# Side-chain replacements in a nanobody against a Grimontia GST-domain protein

The target is a GST N-terminal domain-containing protein from Grimontia sp. AD028: MNKIFKNAGLMPSKTIHTKKGRSMPELNAHNLYHKNYCPFCLKVRAALKMMNLDVALVDVGADREAYQELVTEGGRGMVPCLRIEHDDGTVEWMYESDDIIEYFEENFAK

The starting binder is a 113-residue nanobody: QVQLQESGGGLVQAGGSLRLSCAASGNTRSLVAMGWYRQAPGKEREFVAAIFKDGEAFYADSVKGRFTISRDNAKNTVYLQMNSLKPEDTAVYYCASILFGYWGQGTQVTVSS

In silico complex, binder last:
């Protein structure tokens, strides 16, 4: 066990889970599931504005079918949640505002 | 490394108005999204209003139509105009940088009947 080095790549320089064995999805393959007034959703939206990234939004408070999709396909009805459609047709659901922000920062921010 | 300083709180009678100010100093990048939250005694902190740098504003249902958030980007200052105040608006009001989680120390607003 190498606790001193922790992970040779260190967290800021590594984007391993999304790049192993497949190409990075285009920005338009991403949808942010959110609600108005949700503080964590506003946090993600503010981060996207700072990165100058225009990500499509899906308002699960106003769209009943989108909420049902989030629950059944994502596994829980919590927002923010990032839906990522990969080139092979698989769909990834990423919960947690900080993880979503890190994902965009590592893969799309300049 | 942002410091947020609220001002403008106080005691006011129901139906009255107050204007809160939040002056920010330090790294202006943290000012992309600014907001106001409040916490009454024994309650959880709750969202009041937020404003993005481009002026887009968001409000909790309980304050919509009575409160107005605005910002002066040249002065790095965010405002909350509170009209038609009610006793249930009594709380400590906190200014926040939403993206980076910086908070002011809060300003007390007390609305008496």
């Amino acid at each position: 066990m190498n606790k001193i080095f922790k992970n040779a790549g260190l967290m800021p320089s590594k984007t391993i889970h999304t790049k192993k064995g497949r190409s990075m999805p285009e920005l338009n393959a991403h949808n942010l599931y959110h609600k108005n007034y949700c503080p964590f959703c506003l946090k993600v939206r503010a981060a996207l504005k700072m990165m100058n990234l225009d990500v499509a939004l899906v308002d699960v408070g106003a769209d009943r079918e989108a909420y049902q999709e989030l629950v059944t396909e994502g596994g829980r009805g919590m927002v923010p949640c990032l839906r990522i459609e990969h080139d092979d047709g698989t769909v990834e659901w990423m919960y947690e505002s900080d993880d979503i922000i890190e994902y965009f920062e590592e893969n799309f921010a300049k | 490394q942002v410091q947020l300083q609220e001002s403008g709180g106080g005691l006011v009678q129901a139906g009255g108005s107050l204007r809160l100010s939040c002056a920010a100093s330090g790294n202006t990048r943290s000012l992309v999204a600014m907001g106001w939250y409040r916490q009454a005694p024994g309650k959880e902190r709750e969202f009041v209003a937020a404003i993005f740098k481009d002026g887009e504003a968001f409000y909790a249902d309980s304050v919509k139509g009575r409160f107005t958030i605005s910002r002066d980007n040249a002065k790095n200052t965010v405002y909350l105009q509170m009209n038609s105040l009610k006793p249930e608006d009594t709380a400590v009001y906190y200014c926040a940088s939403i993206l980076f989680g910086y908070w002011g120390q809060g300003t007390q607003v007390t609305v008496s009947s």

The site comprises target loop residues Asn36 and Tyr37 and helical residues Pro39, Leu42, Lys43, Arg45, Ala46, Ala47, Lys49 and Met50. It offers a hydrophobic surface alongside positive charges.

All structures and binding outcomes here come from prediction, not experiment. Numbering runs sequentially along each chain, without an antibody scheme, and residues are the binder's unless marked as the target's. Each step modifies the parent, meaning the best design so far.

## Step 1: D54L and Y59F

Does this variant bind better or worse than the parent?

Result: Far worse, by prediction. In the parent, Asp54 in CDR2 forms a salt bridge with target Lys49, while Tyr59 grazes target Tyr37. The variant has no reliable pose. Leucine cannot keep the bridge, a plausible cost, though neither replacement is tested alone.

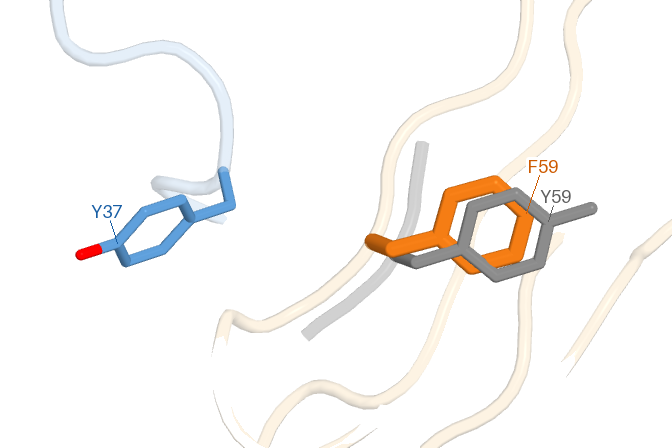
Y59F near target Tyr37, with the old side chain gray, the new one orange and target residues blue. Here and below, any dashes link polar atoms that lie close in one sampled model; the discussion ignores those that don't recur across predictions.

## Step 2: A33L

Does A33L raise, lower or preserve binding?

Result: Predicted binding is preserved. Ala33 in CDR1 only brushes target Ala46, whereas leucine packs against target Leu42 and Ala46. Neighbors gain contacts too, but Ile98 leaves target Lys43, perhaps offsetting the benefit. The parent stays.

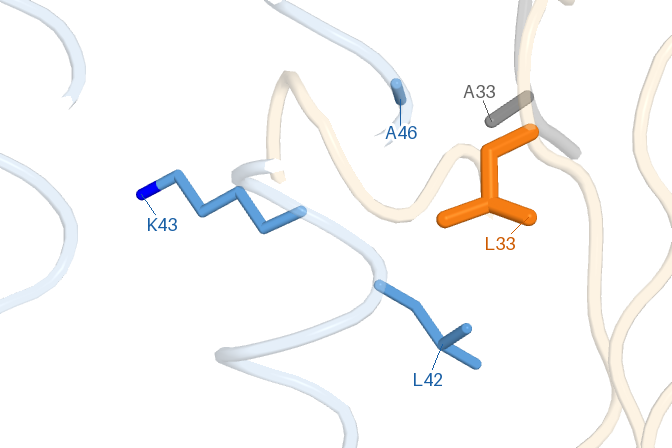
A33L with target Leu42, Lys43 and Ala46.

## Step 3: A33P and F52W

Suppose both are introduced. Gain, loss or no real change?

Result: A large predicted loss. Phe52 in CDR2 originally lies against target Leu42, Arg45 and Lys49, and the variant finds no convincing placement. Tryptophan may be too bulky, or proline may distort CDR1.

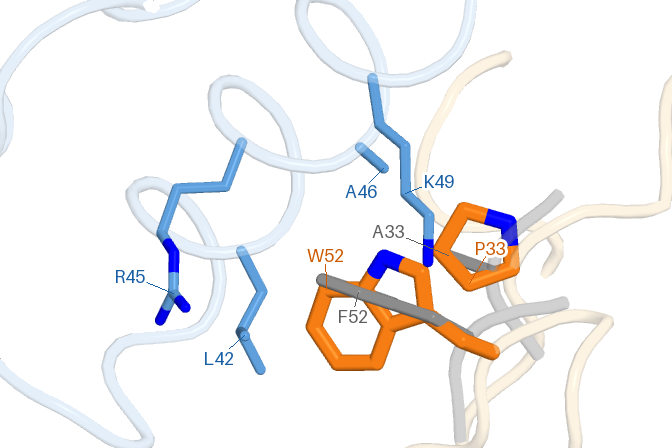
F52W and A33P with target Leu42, Arg45, Ala46 and Lys49.

## Step 4: A57T and F58H

Do these CDR2 replacements impair binding?

Result: No, modelled binding is left about intact. Position 57 makes no lasting contact either way. His58 keeps phenylalanine's contact with target Leu42 but loses target Arg45. New contacts, including a salt bridge from Glu56 to target Lys49, may compensate. Neither replacement is kept.

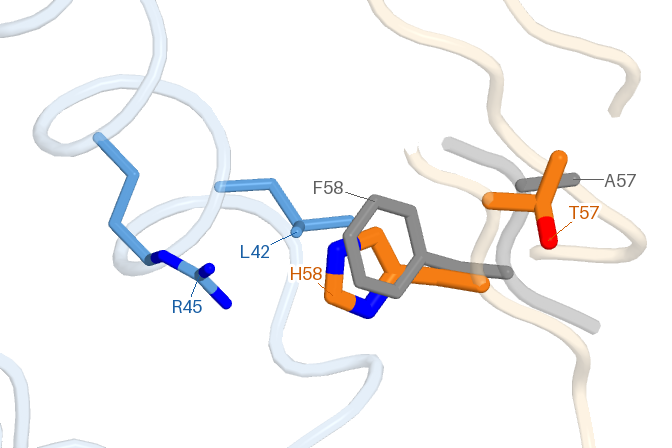
F58H and A57T with target Leu42 and Arg45.

## Step 5: F52Y and E56V

Would this variant lose its grip?

Result: Yes, its predicted grip loosens greatly, leaving no dependable pose. Valine cannot reproduce Glu56's salt bridge with target Arg45, and tyrosine adds a hydroxyl to a ring in a packing role. Either could be responsible.

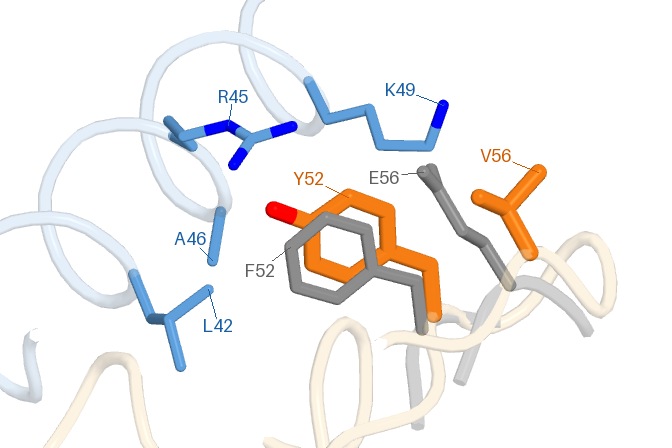
F52Y and E56V with target Leu42, Arg45, Ala46 and Lys49.

## Step 6: D54E and I98L

Is binding better or worse with this pair?

Result: Better; predicted binding improves. The longer Glu54 retains the bridge to target Lys49, while position 98 in CDR3 shifts from target Lys43 to Leu42. Phe47 gains target Pro39, and Phe58 gains target Asn36. Improved packing with the charge preserved may explain it. Both replacements enter the parent.

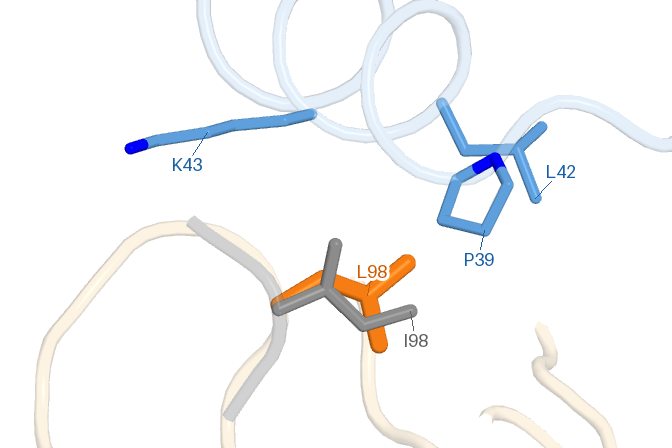
I98L with target Pro39, Leu42 and Lys43.

## Step 7: A33L and F58H

Do these raise, lower or preserve the new parent's binding?

Result: They raise it in the model. Leu33 again reaches target Leu42 and Ala46. His58 gives up target Arg45 but keeps packing on target Asn36 and Leu42, and now hydrogen-bonds to that asparagine's backbone, which phenylalanine's ring cannot do. Phe52 gains target Ala46, while Phe47 and Leu98 leave target Leu42.

Both replacements appeared in neutral variants earlier, so the benefit seems to depend on their pairing or on the changed parent. Both are carried forward.

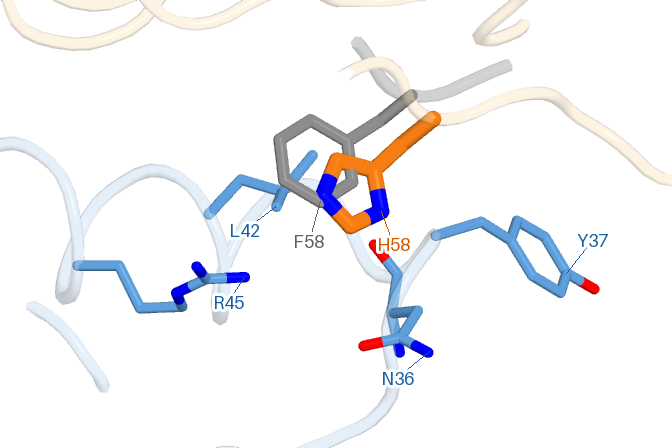
F58H with target Asn36, Tyr37, Leu42 and Arg45.

## Step 8: L99H

Say histidine goes into this CDR3 position. Gain, loss or little change?

Result: A large computed loss. Leu99 covers target Ala46, Ala47 and Met50, and histidine holds only the middle one. A flat, polar ring apparently suits this hydrophobic patch poorly.

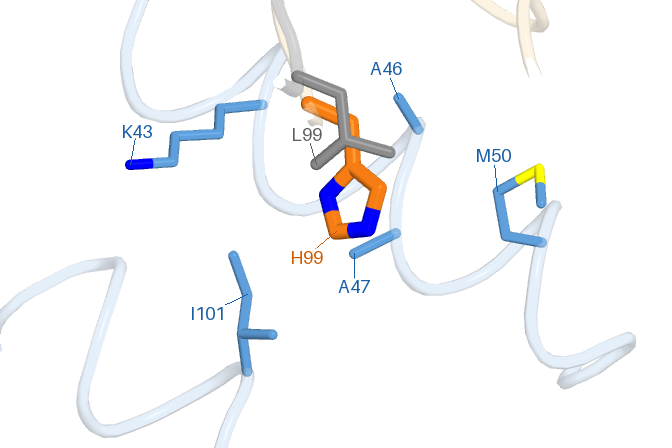
L99H with target Lys43, Ala46, Ala47, Met50 and Ile101.

## Step 9: F52R and H58E

Does this pair impair binding?

Result: Yes, predicted binding is severely impaired, and no pose is trustworthy. Two rings that pack on target Leu42 become charged chains. Arg52 would also sit near target Arg45 and Lys49, where repulsion is plausible.

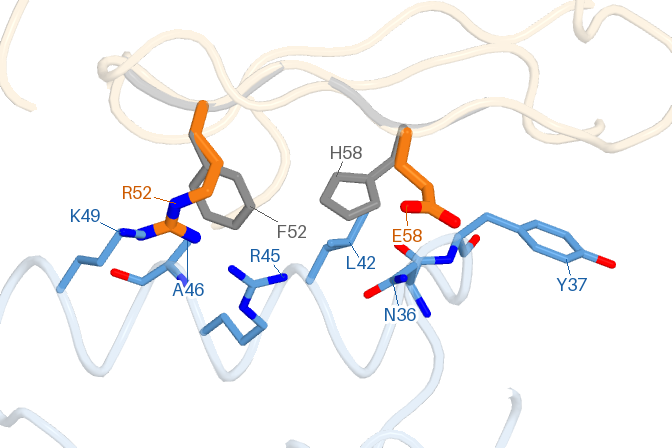
H58E and F52R, overlaid on the parent's pose, with target Asn36, Tyr37, Leu42, Arg45, Ala46 and Lys49.

## Step 10: Y59P

Would proline here loosen the binder's grip?

Result: No, the predicted grip tightens. Both residues merely skim target Tyr37, so the contacts do not explain the gain. Proline might steady the backbone beside His58. Pro59 joins the parent.

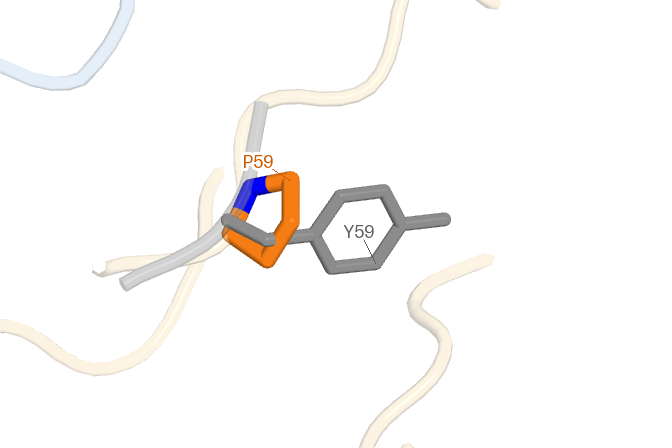
Y59P, with no target residue close enough to draw.

## Step 11: R29S

Does this CDR1 variant bind better or worse?

Result: Neither; the prediction is about the same. Arg29 by now only brushes target Met50, and serine makes no stable contact, while Val32 picks up target Lys49. Position 29 appears peripheral, and arginine stays.

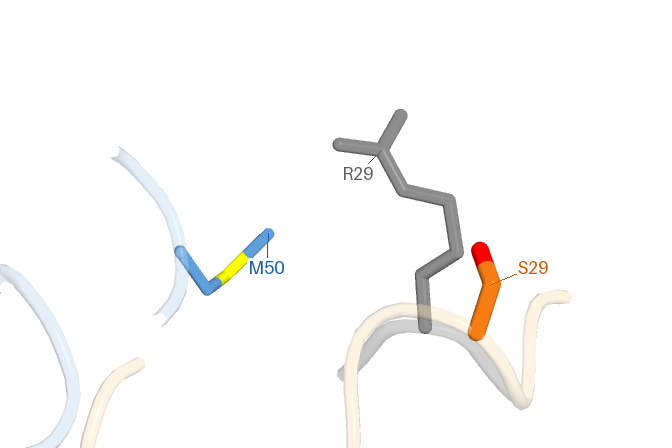
R29S with target Met50.

## Step 12: V32A and L33F

Is binding raised, lowered or preserved?

Result: It is sharply lowered in the model. Shrinking Val32 keeps target Met50 but loses target Ala46. Phe33 adds target Lys43 to leucine's contacts, while His58 stops packing on target Asn36. Redistributing bulk across CDR1 may unsettle the fit.

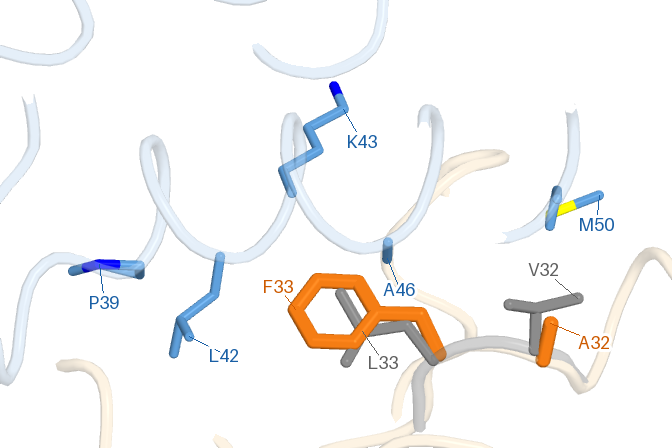
L33F and V32A, with the parent overlaid on the new pose, beside target Pro39, Leu42, Lys43, Ala46 and Met50.

## Step 13: A50W and F52A

Suppose CDR2 receives both. Gain, loss or no real change?

Result: A large predicted loss, with no credible pose. Alanine removes the ring spanning target Leu42, Arg45, Ala46 and Lys49. Tryptophan at position 50, where alanine just grazes target Leu42, may crowd the interface instead of filling the gap.

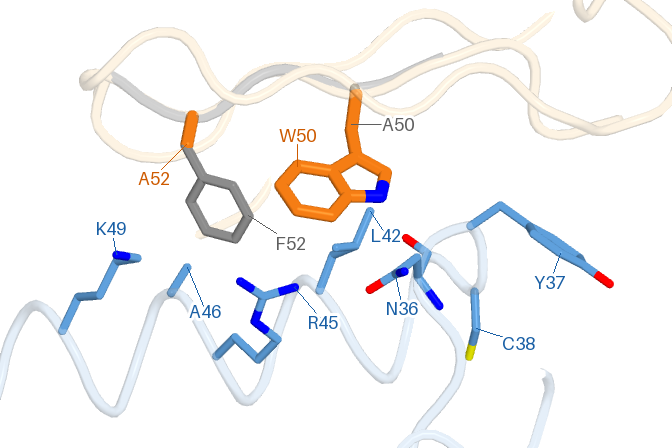
F52A and A50W, overlaid on the parent's pose, with target Asn36, Tyr37, Cys38, Leu42, Arg45, Ala46 and Lys49.

## Step 14: F52E and L99T

Do these replacements impair binding?

Result: Yes, heavily by prediction, and the placement is uncertain. Glutamate might seem suited to target Arg45 and Lys49, but Phe52 also covers hydrophobic surface. Threonine is shorter and more polar than Leu99, which spans target Lys43, Ala46, Ala47 and Met50. Both sites probably suffer.

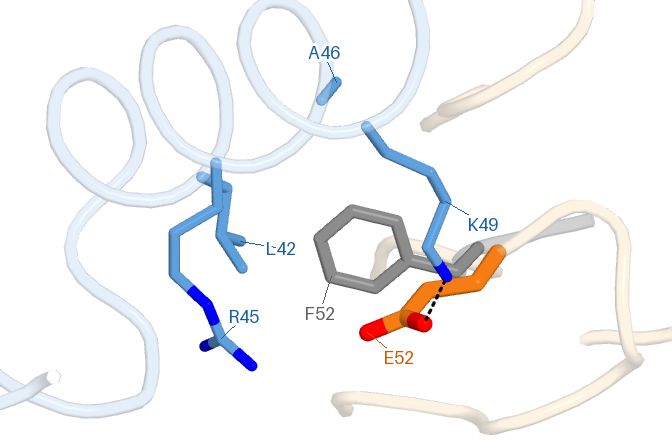
F52E with target Leu42, Arg45, Ala46 and Lys49.

## Step 15: F52W and H58L

Would the grip weaken with these two?

Result: Yes, the modelled grip weakens greatly. Trp52 keeps target Arg45, Ala46 and Lys49 but loses target Leu42. Leu58 forfeits the backbone hydrogen bond and only skims target Tyr37 and Leu42. Glu56's bridge to target Arg45 also disappears, and new packing elsewhere seemingly cannot compensate.

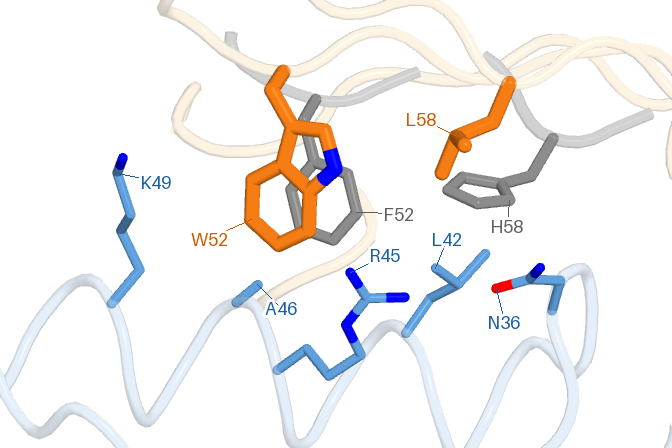
F52W and H58L with target Asn36, Leu42, Arg45, Ala46 and Lys49.

## Step 16: E54Y

Is binding better or worse with tyrosine?

Result: Worse; predicted binding drops. In this parent, Glu54 makes only glancing contact with target Lys49, whereas tyrosine packs against it. Negative charge near the lysine may be worth more than added contact, even without a steady salt bridge.

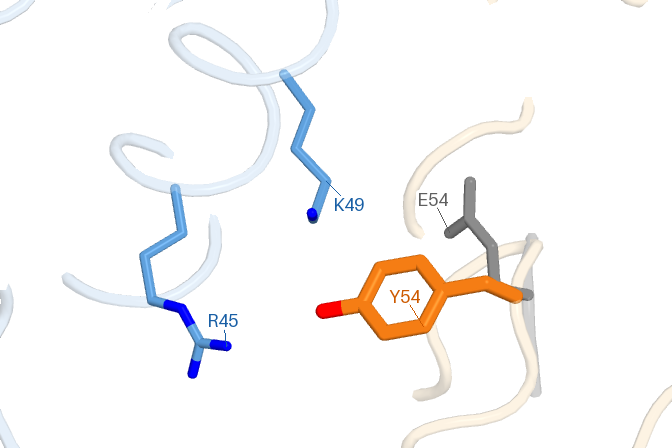
E54Y with target Arg45 and Lys49.

## Step 17: L33V and L98I

Does this pair raise, lower or preserve binding?

Result: It lowers predicted binding substantially. Val33 keeps target Ala46 but no longer reaches target Leu42, and Phe52 and His58 each lose a contact. Ile98 packs on target Leu42 and Lys43, whereas Leu98 only brushes target Pro39 and Lys43. The shorter side chain at 33 may be the cause, but it is not isolated.

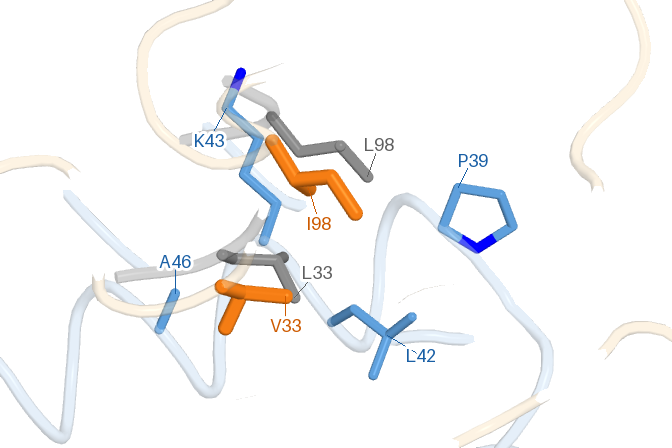
L33V and L98I with target Pro39, Leu42, Lys43 and Ala46.

## Step 18: L33I and H58F

Say both are built in. Gain, loss or no real change?

Result: A predicted loss. Ile33 keeps leucine's contacts, and Phe58 still packs on target Asn36 and Leu42, but the backbone hydrogen bond is gone. That is a plausible cause, although isoleucine's different branching may contribute.

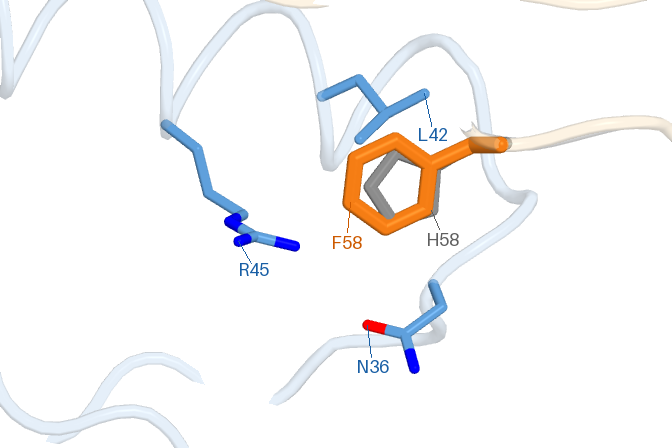
H58F with target Asn36, Leu42 and Arg45.

## The resulting design

The best design carries A33L, D54E, F58H, Y59P and I98L. It is predicted to bind far better than the start, with a confidently modelled interface.

Its sequence is: QVQLQESGGGLVQAGGSLRLSCAASGNTRSLVLMGWYRQAPGKEREFVAAIFKEGEAHPADSVKGRFTISRDNAKNTVYLQMNSLKPEDTAVYYCASLLFGYWGQGTQVTVSS

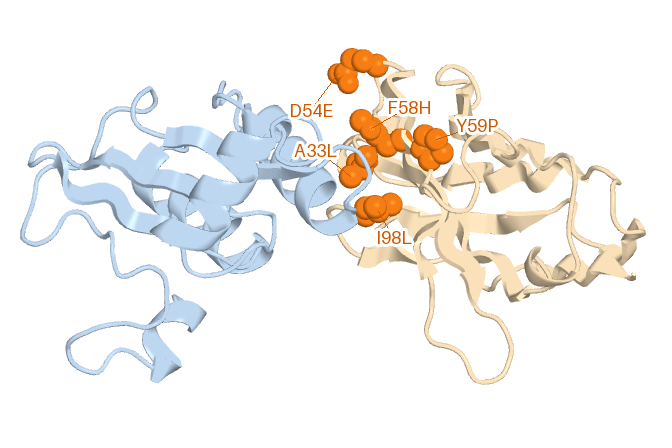
The whole final complex, with the target pale blue, the binder pale orange and side chains differing from the start as orange spheres.

## What this target wants

The predictions favor hydrophobic coverage of the target's helical face. Val32, Leu33, Leu99 and Phe100 cover target Leu42, Lys43, Ala46, Ala47 and Met50 between them, with Phe52 spanning target Leu42, Arg45, Ala46 and Lys49. Every variant replacing Phe52 fares far worse, although each carries a second replacement.

Around this core, they favor Glu56 paired with target Arg45, an acid at 54 near target Lys49, and His58 bonded to the backbone of target Asn36. Framework residues Phe47 and Asp61 meet target Tyr37, and Phe47 also meets target Pro39. Pro59 helps for reasons the contacts leave open, and Leu98 comes with an improved variant without being tested alone.

The predictions argue against polar residues at 99, charge or altered size at 52, removing the acids, and assuming that more contact means a better fit.